# Engineering an antibody Fv against a 4VR domain protein

The target was the 4-vinyl reductase 4VR domain-containing protein from Candidatus Marsarchaeota group 2.

Target sequence: MLELLVREIESDDAGRASRYMKGVAKRLARELLGKRATTVGVKEAADLLNNLGFHTSYSETDGEATITSANCILRRLALKHSTQVCSGLHTWLIEELTGKGSVKLERCMAYGDEVCVHTVPFPNRVAN

Starting Fv, with the heavy and light chains each numbered sequentially: VH: QVQLVQSGAEVKKPGASVKLSCKASGYTFTSHTMHWVRQAPGQSLEWLGWIVPSTGGTQYSQKFQDRVTITRDTSARTSYMELSSLRSGDTAVYFCARAIKKGGRPAFDYWGKGTLVTVSS VL: DIQMTQSPDSLAVSLGERATINCKSSQSLYEEPFRKEFLAWYQQKPGQPPKVLIYWASTRYSGVPDRFSASGSGTDFTLTISSLQAADVAVYYCHQALQPPLTFGQGTKVEIK

Predicted starting complex, target first:
């Protein structure tokens, strides 16, 4: 499934590849969410990614959540086609699973990091 | 104090192989990706590849993928680069370089002094 | 492969004057998930390895004098030395770290006029 979707993306120019990857992420997130009426929290998103084989772990510090992935199942395709397959699709998949638009990629194995690290800031809490 | 100490100059004939070493000190060896970069006389820099020392994972320039091998020995805090099937165009100074510890490894903050490899018939 | 082109190839500037070096990439160096431009600048003096000046297009590496500054986005980048000193005579390289093979510009030689 993922390899077939990546082949569709690679048939296009770099400018259009981002839009296709965001679309692929949206469709994949819907499959993973199944019949859930809403998106999931960041910890549950990490668990869903772990079930896909990302070998993810979850932590929280100082107003943000961190997802660390020790295996990027997209890495073989990213090395074959484009590093942005790994960095883009993985990041936008987390955004689609959580409904958060502020997911940031901090480290990526496709760029020589040991693991992939994403952060998701929590909204500040100023009310009870 | 971060240091990358490289092995000495080499003179090789075409068709031979060379294996260069780069010993790191002054930092946690496994926490920084190691790169290999060469510079032919009077020319720009040319990237050969990297190794992630904790895992041994590598990425090579497609141009060199059939001839280059990058390895490491974590206990010796040393990276090695081997280039096979040498030709006169491989005459260059070969650098090891440590990736900066920032997301995406966007630059090389410490470099070895380089090892001159001369390939002549 | 991402091609990196610098201009000019050489530059002669009087002491205390501004030196400006341009770098163009064949494709955007912006990586949206990182929200960073994956461009770096290096200084290299004869017989020495390169020394990093700038990463992420505009972030000065620790210990680099503030007369060095850099800007740019997408495919167009600039390194500026606001007041050239004798110690700044060197070759300067731009470098993309977005995609393997990691590539460098051809270099710009900066000399005192």
């Amino acid at each position: 499934m993922l390899e077939l979707l990546v082949r569709e993306i690679e048939s296009d120019d770099a400018g259009r590849a981002s839009r296709y990857m965001k679309g692929v992420a949206k469709r994949l997130a819907r499959e993973l969410l199944g019949k859930r009426a809403t998106t999931v929290g960041v910890k549950e998103a990490a668990d869903l990614l772990n079930n896909l084989g990302f070998h993810t772990s979850y932590s929280e510090t100082d107003g943000e959540a961190t997802i660390t992935s020790a295996n990027c199942i997209l890495r073989r395709l990213a090395l074959k086609h484009s590093t942005q397959v790994c960095s883009g699709l993985h990041t936008w998949l987390i955004e689609e699973l959580t409904g958060k638009g502020s997911v940031k990629l901090e480290r990526c194995m496709a760029y020589g990091d040991e693991v992939c690290v994403h952060t998701v800031p929590f909204p500040n809490r100023v009310a009870n | 104090q971060v240091q990358l100490v490289q092995s000495g100059a080499e003179v090789k004939k075409p068709g031979a192989s060379v294996k260069l070493s780069c010993k790191a000190s002054g930092y946690t060896f496994t926490s920084h990706t190691m790169h290999w970069v060469r510079q032919a006389p009077g020319q720009s820099l040319e990237w050969l590849g990297w190794i992630v020392p904790s895992t041994g994972g590598t990425q090579y320039s497609q141009k060199f993928q059939d001839r280059v091998t990058i390895t490491r020995d974590t206990s010796a805090r040393t990276s090695y680069m081997e280039l096979s099937s040498l030709r006169s165009g491989d005459t260059a100074v070969y650098f090891c370089a440590r990736a900066i510890k920032k997301g995406g490894r966007p630059a090389f903050d410490y470099w070895g002094k380089g090892t001159l490899v001369t390939v002549s018939s | 492969d991402i091609q990196m082109t610098q201009s000019p190839d050489s530059l002669a500037v009087s002491l205390g004057e501004r030196a400006t070096i341009n770098c163009k990439s064949s494709q955007s160096l912006y990586e949206e998930p990182f929200r960073k431009e994956f461009l770096a600048w290096y200084q290299q003096k004869p017989g020495q390895p390169p020394k990093v000046l700038i990463y992420w297009a505009s972030t000065r590496y620790s210990g680099v004098p503030d007369r060095f500054s850099a800007s740019g986005s997408g495919t167009d980048f600039t390194l500026t030395i606001s007041s050239l000193q004798a110690a700044d005579v060197a070759v300067y390289y731009c470098h993309q770290a977005l995609q393997p093979p990691l590539t460098f510009g051809q270099g710009t030689k900066v000399e005192i006029k």

All structures and binding effects described here were predicted by computation, and none was measured in a laboratory.

## 1. Heavy-chain G104R + light-chain A97L + Q99H

The first mutant altered Gly104 in CDR-H3 and Ala97 and Gln99 in CDR-L3. Their contacts were unknown, because the starting Fv could not be placed reliably on the target. Predicted binding deteriorated after these mutations. The mutant could not be placed either, so no contact explained the loss, and the starting Fv remained the parent sequence.

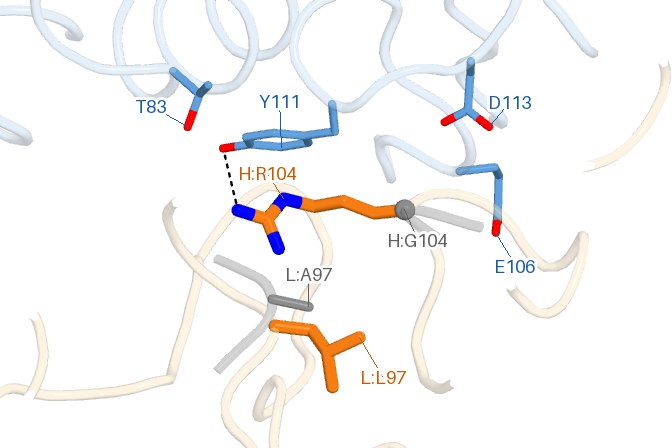
Heavy-chain G104R and light-chain A97L, with old side chains in gray, new ones in orange, and target Thr83, Glu106, Tyr111 and Asp113 in blue. These views use one predicted model apiece and draw its polar contacts as dashes; a bond that most other predictions lack is treated as absent in the text.

## 2. Heavy-chain G104W

The same glycine was next replaced on its own by bulky tryptophan. Under this mutation, interaction with the target was predicted to be disfavoured, and the mutant was dropped. Its binding mode remained undefined. Glycine permits backbone conformations that other residues adopt poorly, and CDR-H3 may have benefited from that freedom.

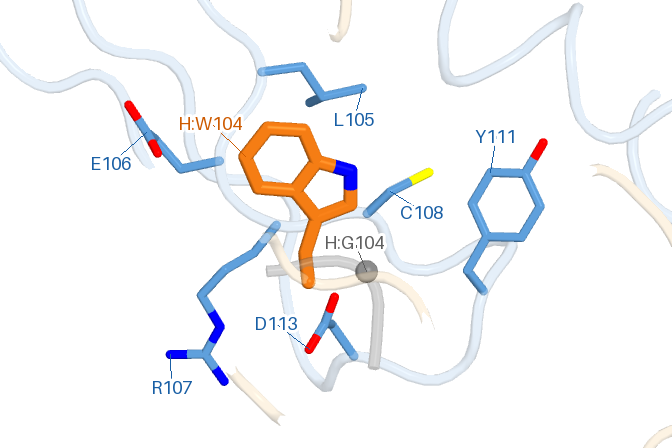
Heavy-chain G104W with target Leu105 to Cys108, Tyr111 and Asp113.

## 3. Heavy-chain G104K + light-chain L98I

Here Gly104 became a positively charged lysine, and Leu98 of CDR-L3, whose contacts were also unknown, became its β-branched isomer. With this pair engineered in, the target was expected to find the Fv a looser partner. No dependable complex emerged to show which mutation was responsible, and neither was kept.

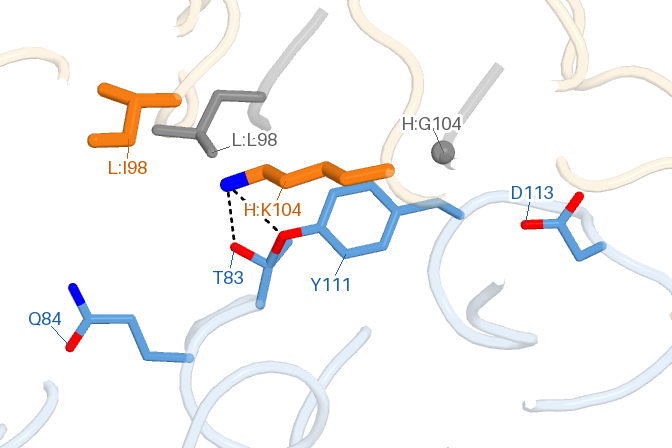
Heavy-chain G104K and light-chain L98I with target Thr83, Gln84, Tyr111 and Asp113.

## 4. Heavy-chain G104V

Valine put a compact hydrophobic side chain in place of Gly104. Once it was introduced, the Fv became a weaker predicted binder, still without a settled orientation, and glycine was retained. Since valine and tryptophan differ so much in size, backbone restriction seemed a likelier shared cause than bulk alone.

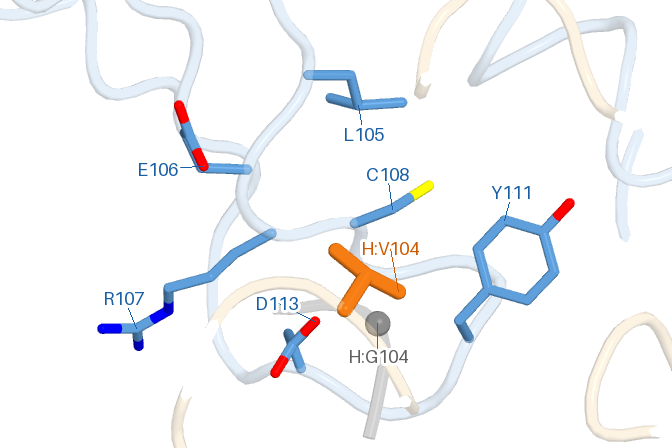
Heavy-chain G104V with target Leu105 to Cys108, Tyr111 and Asp113.

## 5. Heavy-chain T33R + W50Y + light-chain E31L

This mutant added a charge at Thr33 in CDR-H1, reduced the aromatic side chain of Trp50 in CDR-H2 and removed the charge of Glu31 in CDR-L1. None yet had an assignable contact. Computed binding deteriorated after the combination, and it was discarded. The complex stayed too uncertain to suggest why.

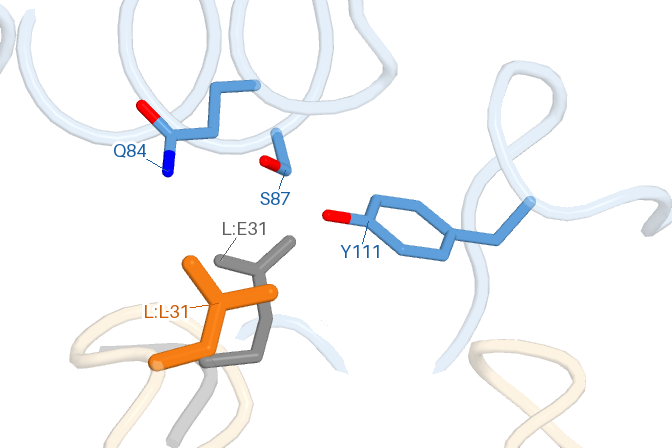
Light-chain E31L with target Gln84, Ser87 and Tyr111.

## 6. Light-chain P33S

Pro33, a rigid CDR-L1 residue with no known partner, was changed to serine. Under this mutation, interaction with the target was predicted to be strongly favoured, and the mutant became the parent sequence.

The Fv now took up a well-defined position. Light-chain Ser33 hydrogen-bonded to target Thr91, rested against target Thr91 and Leu105, and formed a backbone-to-backbone hydrogen bond with that leucine. Proline has neither a hydroxyl nor a backbone NH, and its ring constrains the chain. Serine probably helped both by supplying polar groups and by letting the loop lie along the target strand.

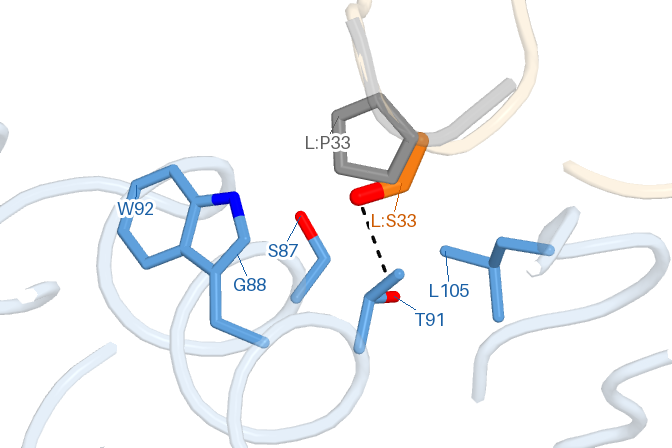
Light-chain P33S with target Ser87, Gly88, Thr91, Trp92 and Leu105.

## 7. Light-chain S33T

Threonine added a methyl group to the serine that engaged target Thr91 and Leu105. With it engineered in, the target was expected to find the Fv a much looser partner, so serine stayed. The defined binding mode disappeared although the hydroxyl was preserved. This suggested that a branched side chain fitted poorly, at least with the neighbouring residues unchanged.

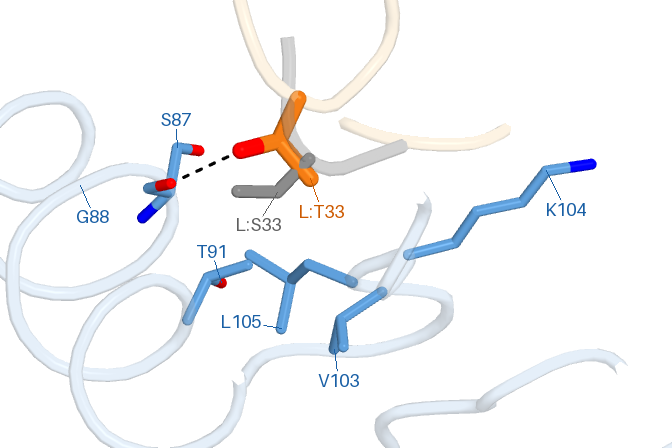
Light-chain S33T with target Ser87, Gly88, Thr91 and Val103 to Leu105.

## 8. Heavy-chain S31R

Ser31 of CDR-H1, which made no persistent contact with the target, was replaced by arginine. Once this was introduced, the Fv was modelled as neither a tighter nor a weaker binder. The arginine only grazed target Glu114 and formed no salt bridge, probably leaving it too peripheral to matter. The parent sequence was kept.

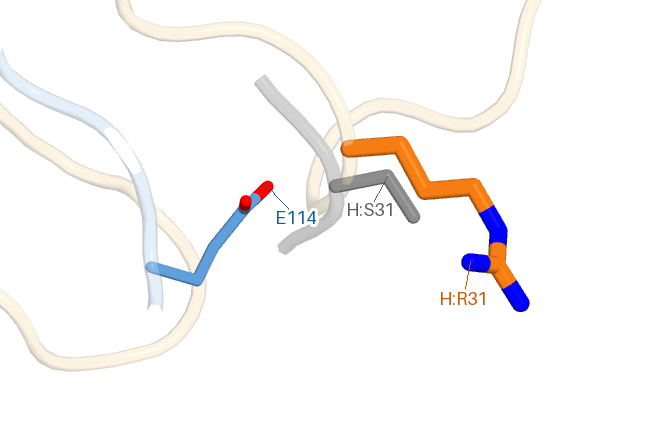
Heavy-chain S31R with target Glu114.

## 9. Heavy-chain T33G + G104A + light-chain E32Y

In the parent sequence, heavy-chain Thr33 hydrogen-bonded to the backbone of target Gly112, and the backbone of heavy-chain Gly104 bonded to target Asp113. Light-chain Glu32, in CDR-L1, brushed target Lys22 and Trp92. Predicted binding deteriorated sharply after these mutations, and they were rejected.

No reliable complex remained. Loss of the threonine hydroxyl, or of the negative charge near target Lys22, could have contributed, but the effects could not be separated.

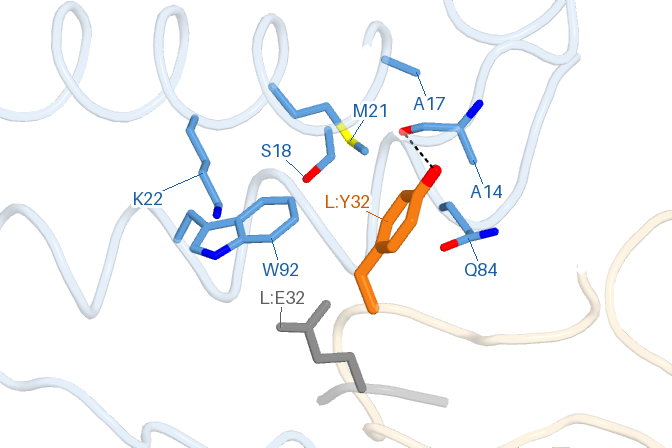
Light-chain E32Y with target residues including Ser18, Met21, Lys22, Gln84 and Trp92.

## 10. Heavy-chain W50H + G103L + light-chain F38Q

Heavy-chain Trp50 lay against target Ala110, Tyr111 and Gly112, and light-chain Phe38 of CDR-L1 met the same tyrosine. Heavy-chain Gly103 of CDR-H3 lightly touched target Glu106, Arg107 and Asp113. Under the triple mutation, interaction was predicted to be strongly disfavoured, and the parent sequence stood.

The Fv lost its defined placement. Smaller, more polar side chains may have removed the aromatic packing around target Tyr111, while leucine may have crowded CDR-H3.

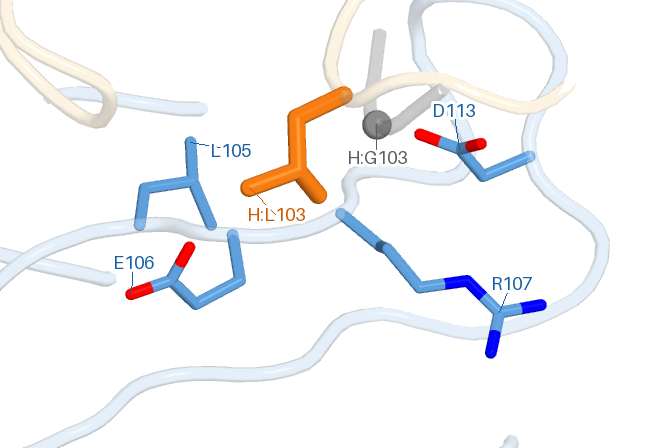
Heavy-chain G103L, superimposed on the parent sequence's pose, with target Leu105, Glu106, Arg107 and Asp113.

## 11. Heavy-chain W50V + light-chain F34I + R35I

This mutant changed heavy-chain Trp50, which covered target Ala110 to Gly112, together with two CDR-L1 residues. Light-chain Phe34 contacted target Leu105 to Cys108 and Tyr111, and light-chain Arg35 hydrogen-bonded to the backbone of target Val103. With these mutations engineered in, the target was expected to find the Fv a far looser partner.

The mutant had no trustworthy binding mode and was set aside. Short, branched side chains probably could not replace the broad aromatic surfaces, although no single mutation could be blamed.

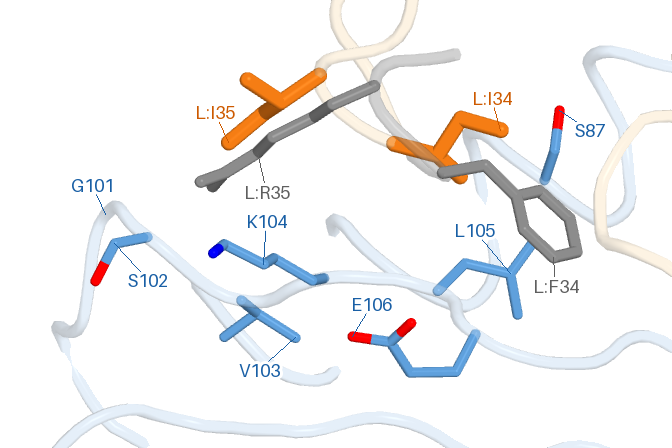
Light-chain F34I + R35I with target Ser87 and Gly101 to Glu106.

## 12. Light-chain S33E + L98N

Light-chain Ser33 bonded to target Thr91 and Leu105. Light-chain Leu98 leaned on target Gln84 and Tyr111, with its backbone hydrogen-bonded to target Thr83. Once glutamate and asparagine were introduced, the Fv became a much weaker predicted binder, and neither was carried forward.

New contacts could not be assigned. Glutamate may have been too long and too charged for the serine's site, and asparagine may have sacrificed useful nonpolar packing.

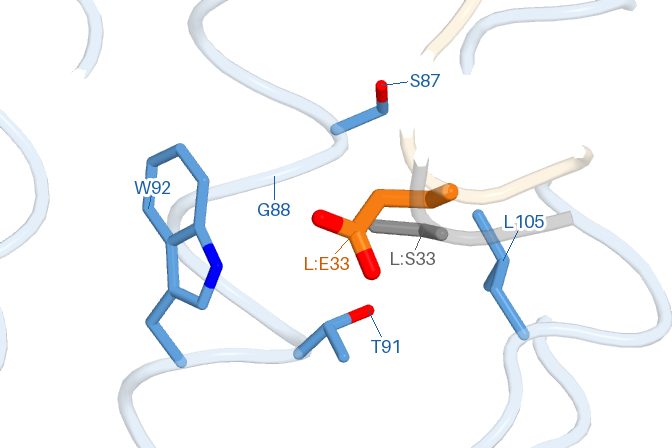
Light-chain S33E with target Ser87, Gly88, Thr91, Trp92 and Leu105.

## 13. Light-chain E31Q + F34M + R35G

Light-chain Glu31 hydrogen-bonded to target Ser87 and Tyr111 and lay against that tyrosine. Light-chain Phe34 covered target Leu105 to Cys108 and Tyr111, while its neighbour Arg35 bonded to target Val103. Computed binding remained comparable after these mutations, and the parent sequence was retained.

Light-chain Gln31 kept the packing without the hydrogen bonds, Met34 contacted target Leu105, Glu106 and Tyr111, and Gly35 made no lasting contact. Light-chain Pro100 shifted from target Thr83 to Leu79, which heavy-chain Gln59 also reached. The lost bonds were apparently either dispensable or offset by the new packing.

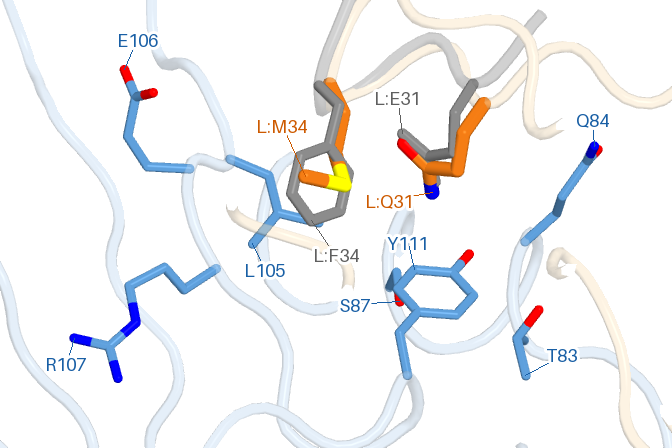
Light-chain E31Q + F34M with target residues including Ser87, Leu105, Glu106 and Tyr111.

## 14. Heavy-chain G104A + light-chain S33T + F34H

These mutations affected the CDR-H3 glycine bonded to target Asp113 and the CDR-L1 pair gathered around target Leu105. Under this combination, interaction was predicted to be essentially unaffected, and the mutant was not adopted.

Heavy-chain Ala104 lost the bond and merely skimmed target Glu106. Light-chain Thr33 still touched target Thr91 and Leu105 but hydrogen-bonded to the backbone of target Ser87. Light-chain His34 now bonded to the target Leu105 backbone and packed against that residue and Tyr111. Elsewhere, contacts appeared at target Ala78, Leu79 and Gln84, while CDR-H2 lost some packing at target Ala110 and Gly112. S33T, so costly alone, was thus tolerated here, perhaps because histidine took over the link to the strand.

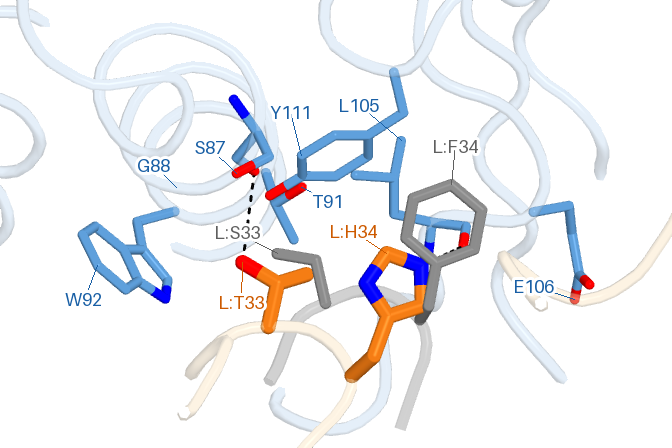
Light-chain S33T + F34H with target residues including Ser87, Thr91, Leu105 and Tyr111.

## 15. Heavy-chain S54N + G103S + light-chain F34Y

Heavy-chain Ser54 of CDR-H2 just reached target Glu114, and heavy-chain Gly103 brushed target Glu106, Arg107 and Asp113. Light-chain Phe34 lay across target Leu105 to Cys108 and Tyr111. With all three mutations engineered in, the target was expected to find the Fv a much looser partner.

The mutant could not be positioned reliably and was dropped. Tyrosine's extra hydroxyl might have clashed, or CDR-H3 might have needed the glycine, but the cause remained unresolved.

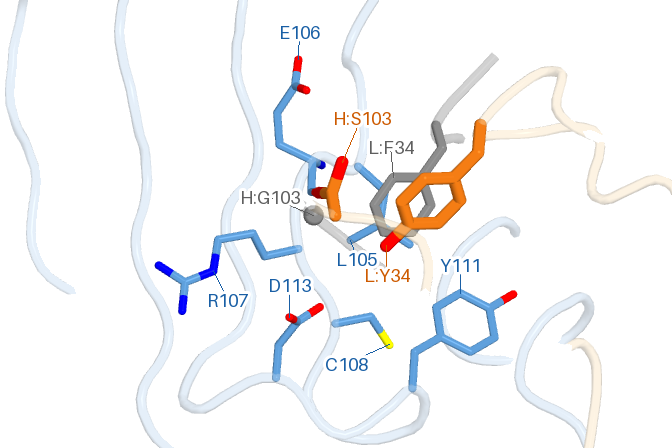
Light-chain F34Y and heavy-chain G103S with target Leu105 to Cys108, Tyr111 and Asp113.

## 16. Heavy-chain K102H + light-chain L98F

Heavy-chain Lys102 of CDR-H3 made only glancing contact with target Asp113. Light-chain Leu98 touched target Gln84 and Tyr111 and bonded through its backbone to target Thr83. Once both mutations were introduced, the Fv became a tighter predicted binder and was adopted as the parent sequence.

Heavy-chain His102 stayed marginal. Light-chain Phe98 packed against target Gln84 and redirected its backbone hydrogen bond there, while light-chain Gln99 and Pro100 lost their hold on target Thr83. CDR-L3 may have found a better seat, but the contacts did not clearly explain the gain, and neither mutation was tested alone.

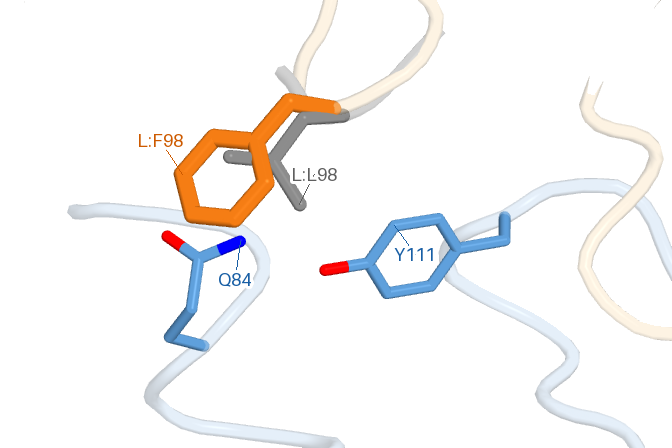
Light-chain L98F with target Gln84 and Tyr111.

## 17. Heavy-chain G57N + F108M + light-chain F34M

Heavy-chain Gly57 in CDR-H2 and Phe108 in CDR-H3 had no consistent target contact, whereas light-chain Phe34 spanned target Leu105 to Cys108 and Tyr111. Predicted binding improved after these mutations, and all three were carried forward.

Heavy-chain Asn57 grazed target Arg75 and Met109, and heavy-chain Met108 still had no regular partner on the target. Light-chain Met34 rested on target Leu105 and Arg107, and light-chain Gln99 regained its hydrogen bond to the backbone of target Thr83. The flexible methionines may have let the loops settle, but the credit belonged to the combination.

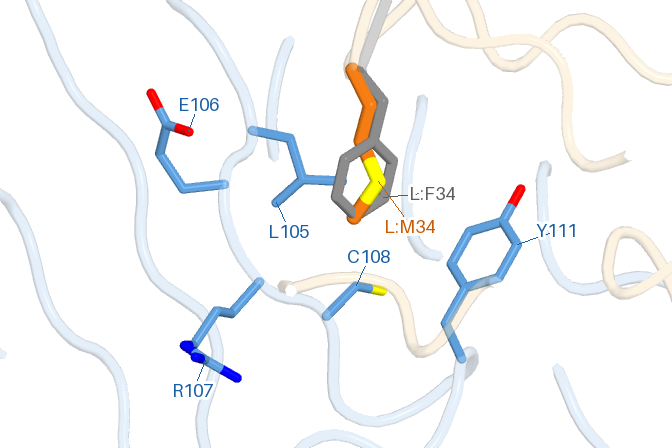
Light-chain F34M with target Leu105 to Cys108 and Tyr111.

## The resulting Fv and what the target wanted

The best design was mutant 17, which carried heavy-chain G57N + K102H + F108M and light-chain P33S + F34M + L98F. Its predicted binding was far better than that of the starting Fv, and its modelled interface was well defined.

Final sequence: VH: QVQLVQSGAEVKKPGASVKLSCKASGYTFTSHTMHWVRQAPGQSLEWLGWIVPSTGNTQYSQKFQDRVTITRDTSARTSYMELSSLRSGDTAVYFCARAIKHGGRPAMDYWGKGTLVTVSS VL: DIQMTQSPDSLAVSLGERATINCKSSQSLYEESMRKEFLAWYQQKPGQPPKVLIYWASTRYSGVPDRFSASGSGTDFTLTISSLQAADVAVYYCHQAFQPPLTFGQGTKVEIK

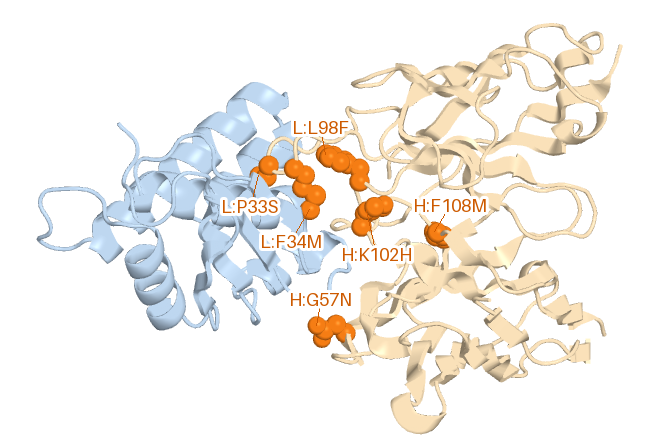
The whole final complex, with the target in pale blue, the Fv in pale orange and side chains that differ from the start as orange spheres.

The predictions most clearly favoured a small polar serine at light-chain position 33, bonded to target Thr91 and the Leu105 backbone. Beside it, position 34 accepted phenylalanine, methionine or histidine against the target strand, depending on context. Aromatic heavy-chain Trp50 and light-chain Phe38 packed around target Tyr111, and light-chain Phe98 met target Gln84.

Polar contacts completed the modelled interface. Light-chain Glu31 bonded to target Ser87 and Tyr111, heavy-chain Thr33 to target Gly112, and the heavy-chain Gly104 backbone to target Asp113. Salt bridges joined light-chain Glu32 to target Lys22, and heavy-chain Arg105 to target Asp113 and Glu114.

The predictions disfavoured proline or an unaccompanied threonine at light-chain position 33 and, in the starting Fv, tryptophan or valine at heavy-chain position 104. Less certainly, because the evidence came from combined mutations, they also argued against glutamate at light-chain position 33 and favoured keeping heavy-chain Thr33, Trp50 and Gly103 and light-chain Glu32 and Phe38.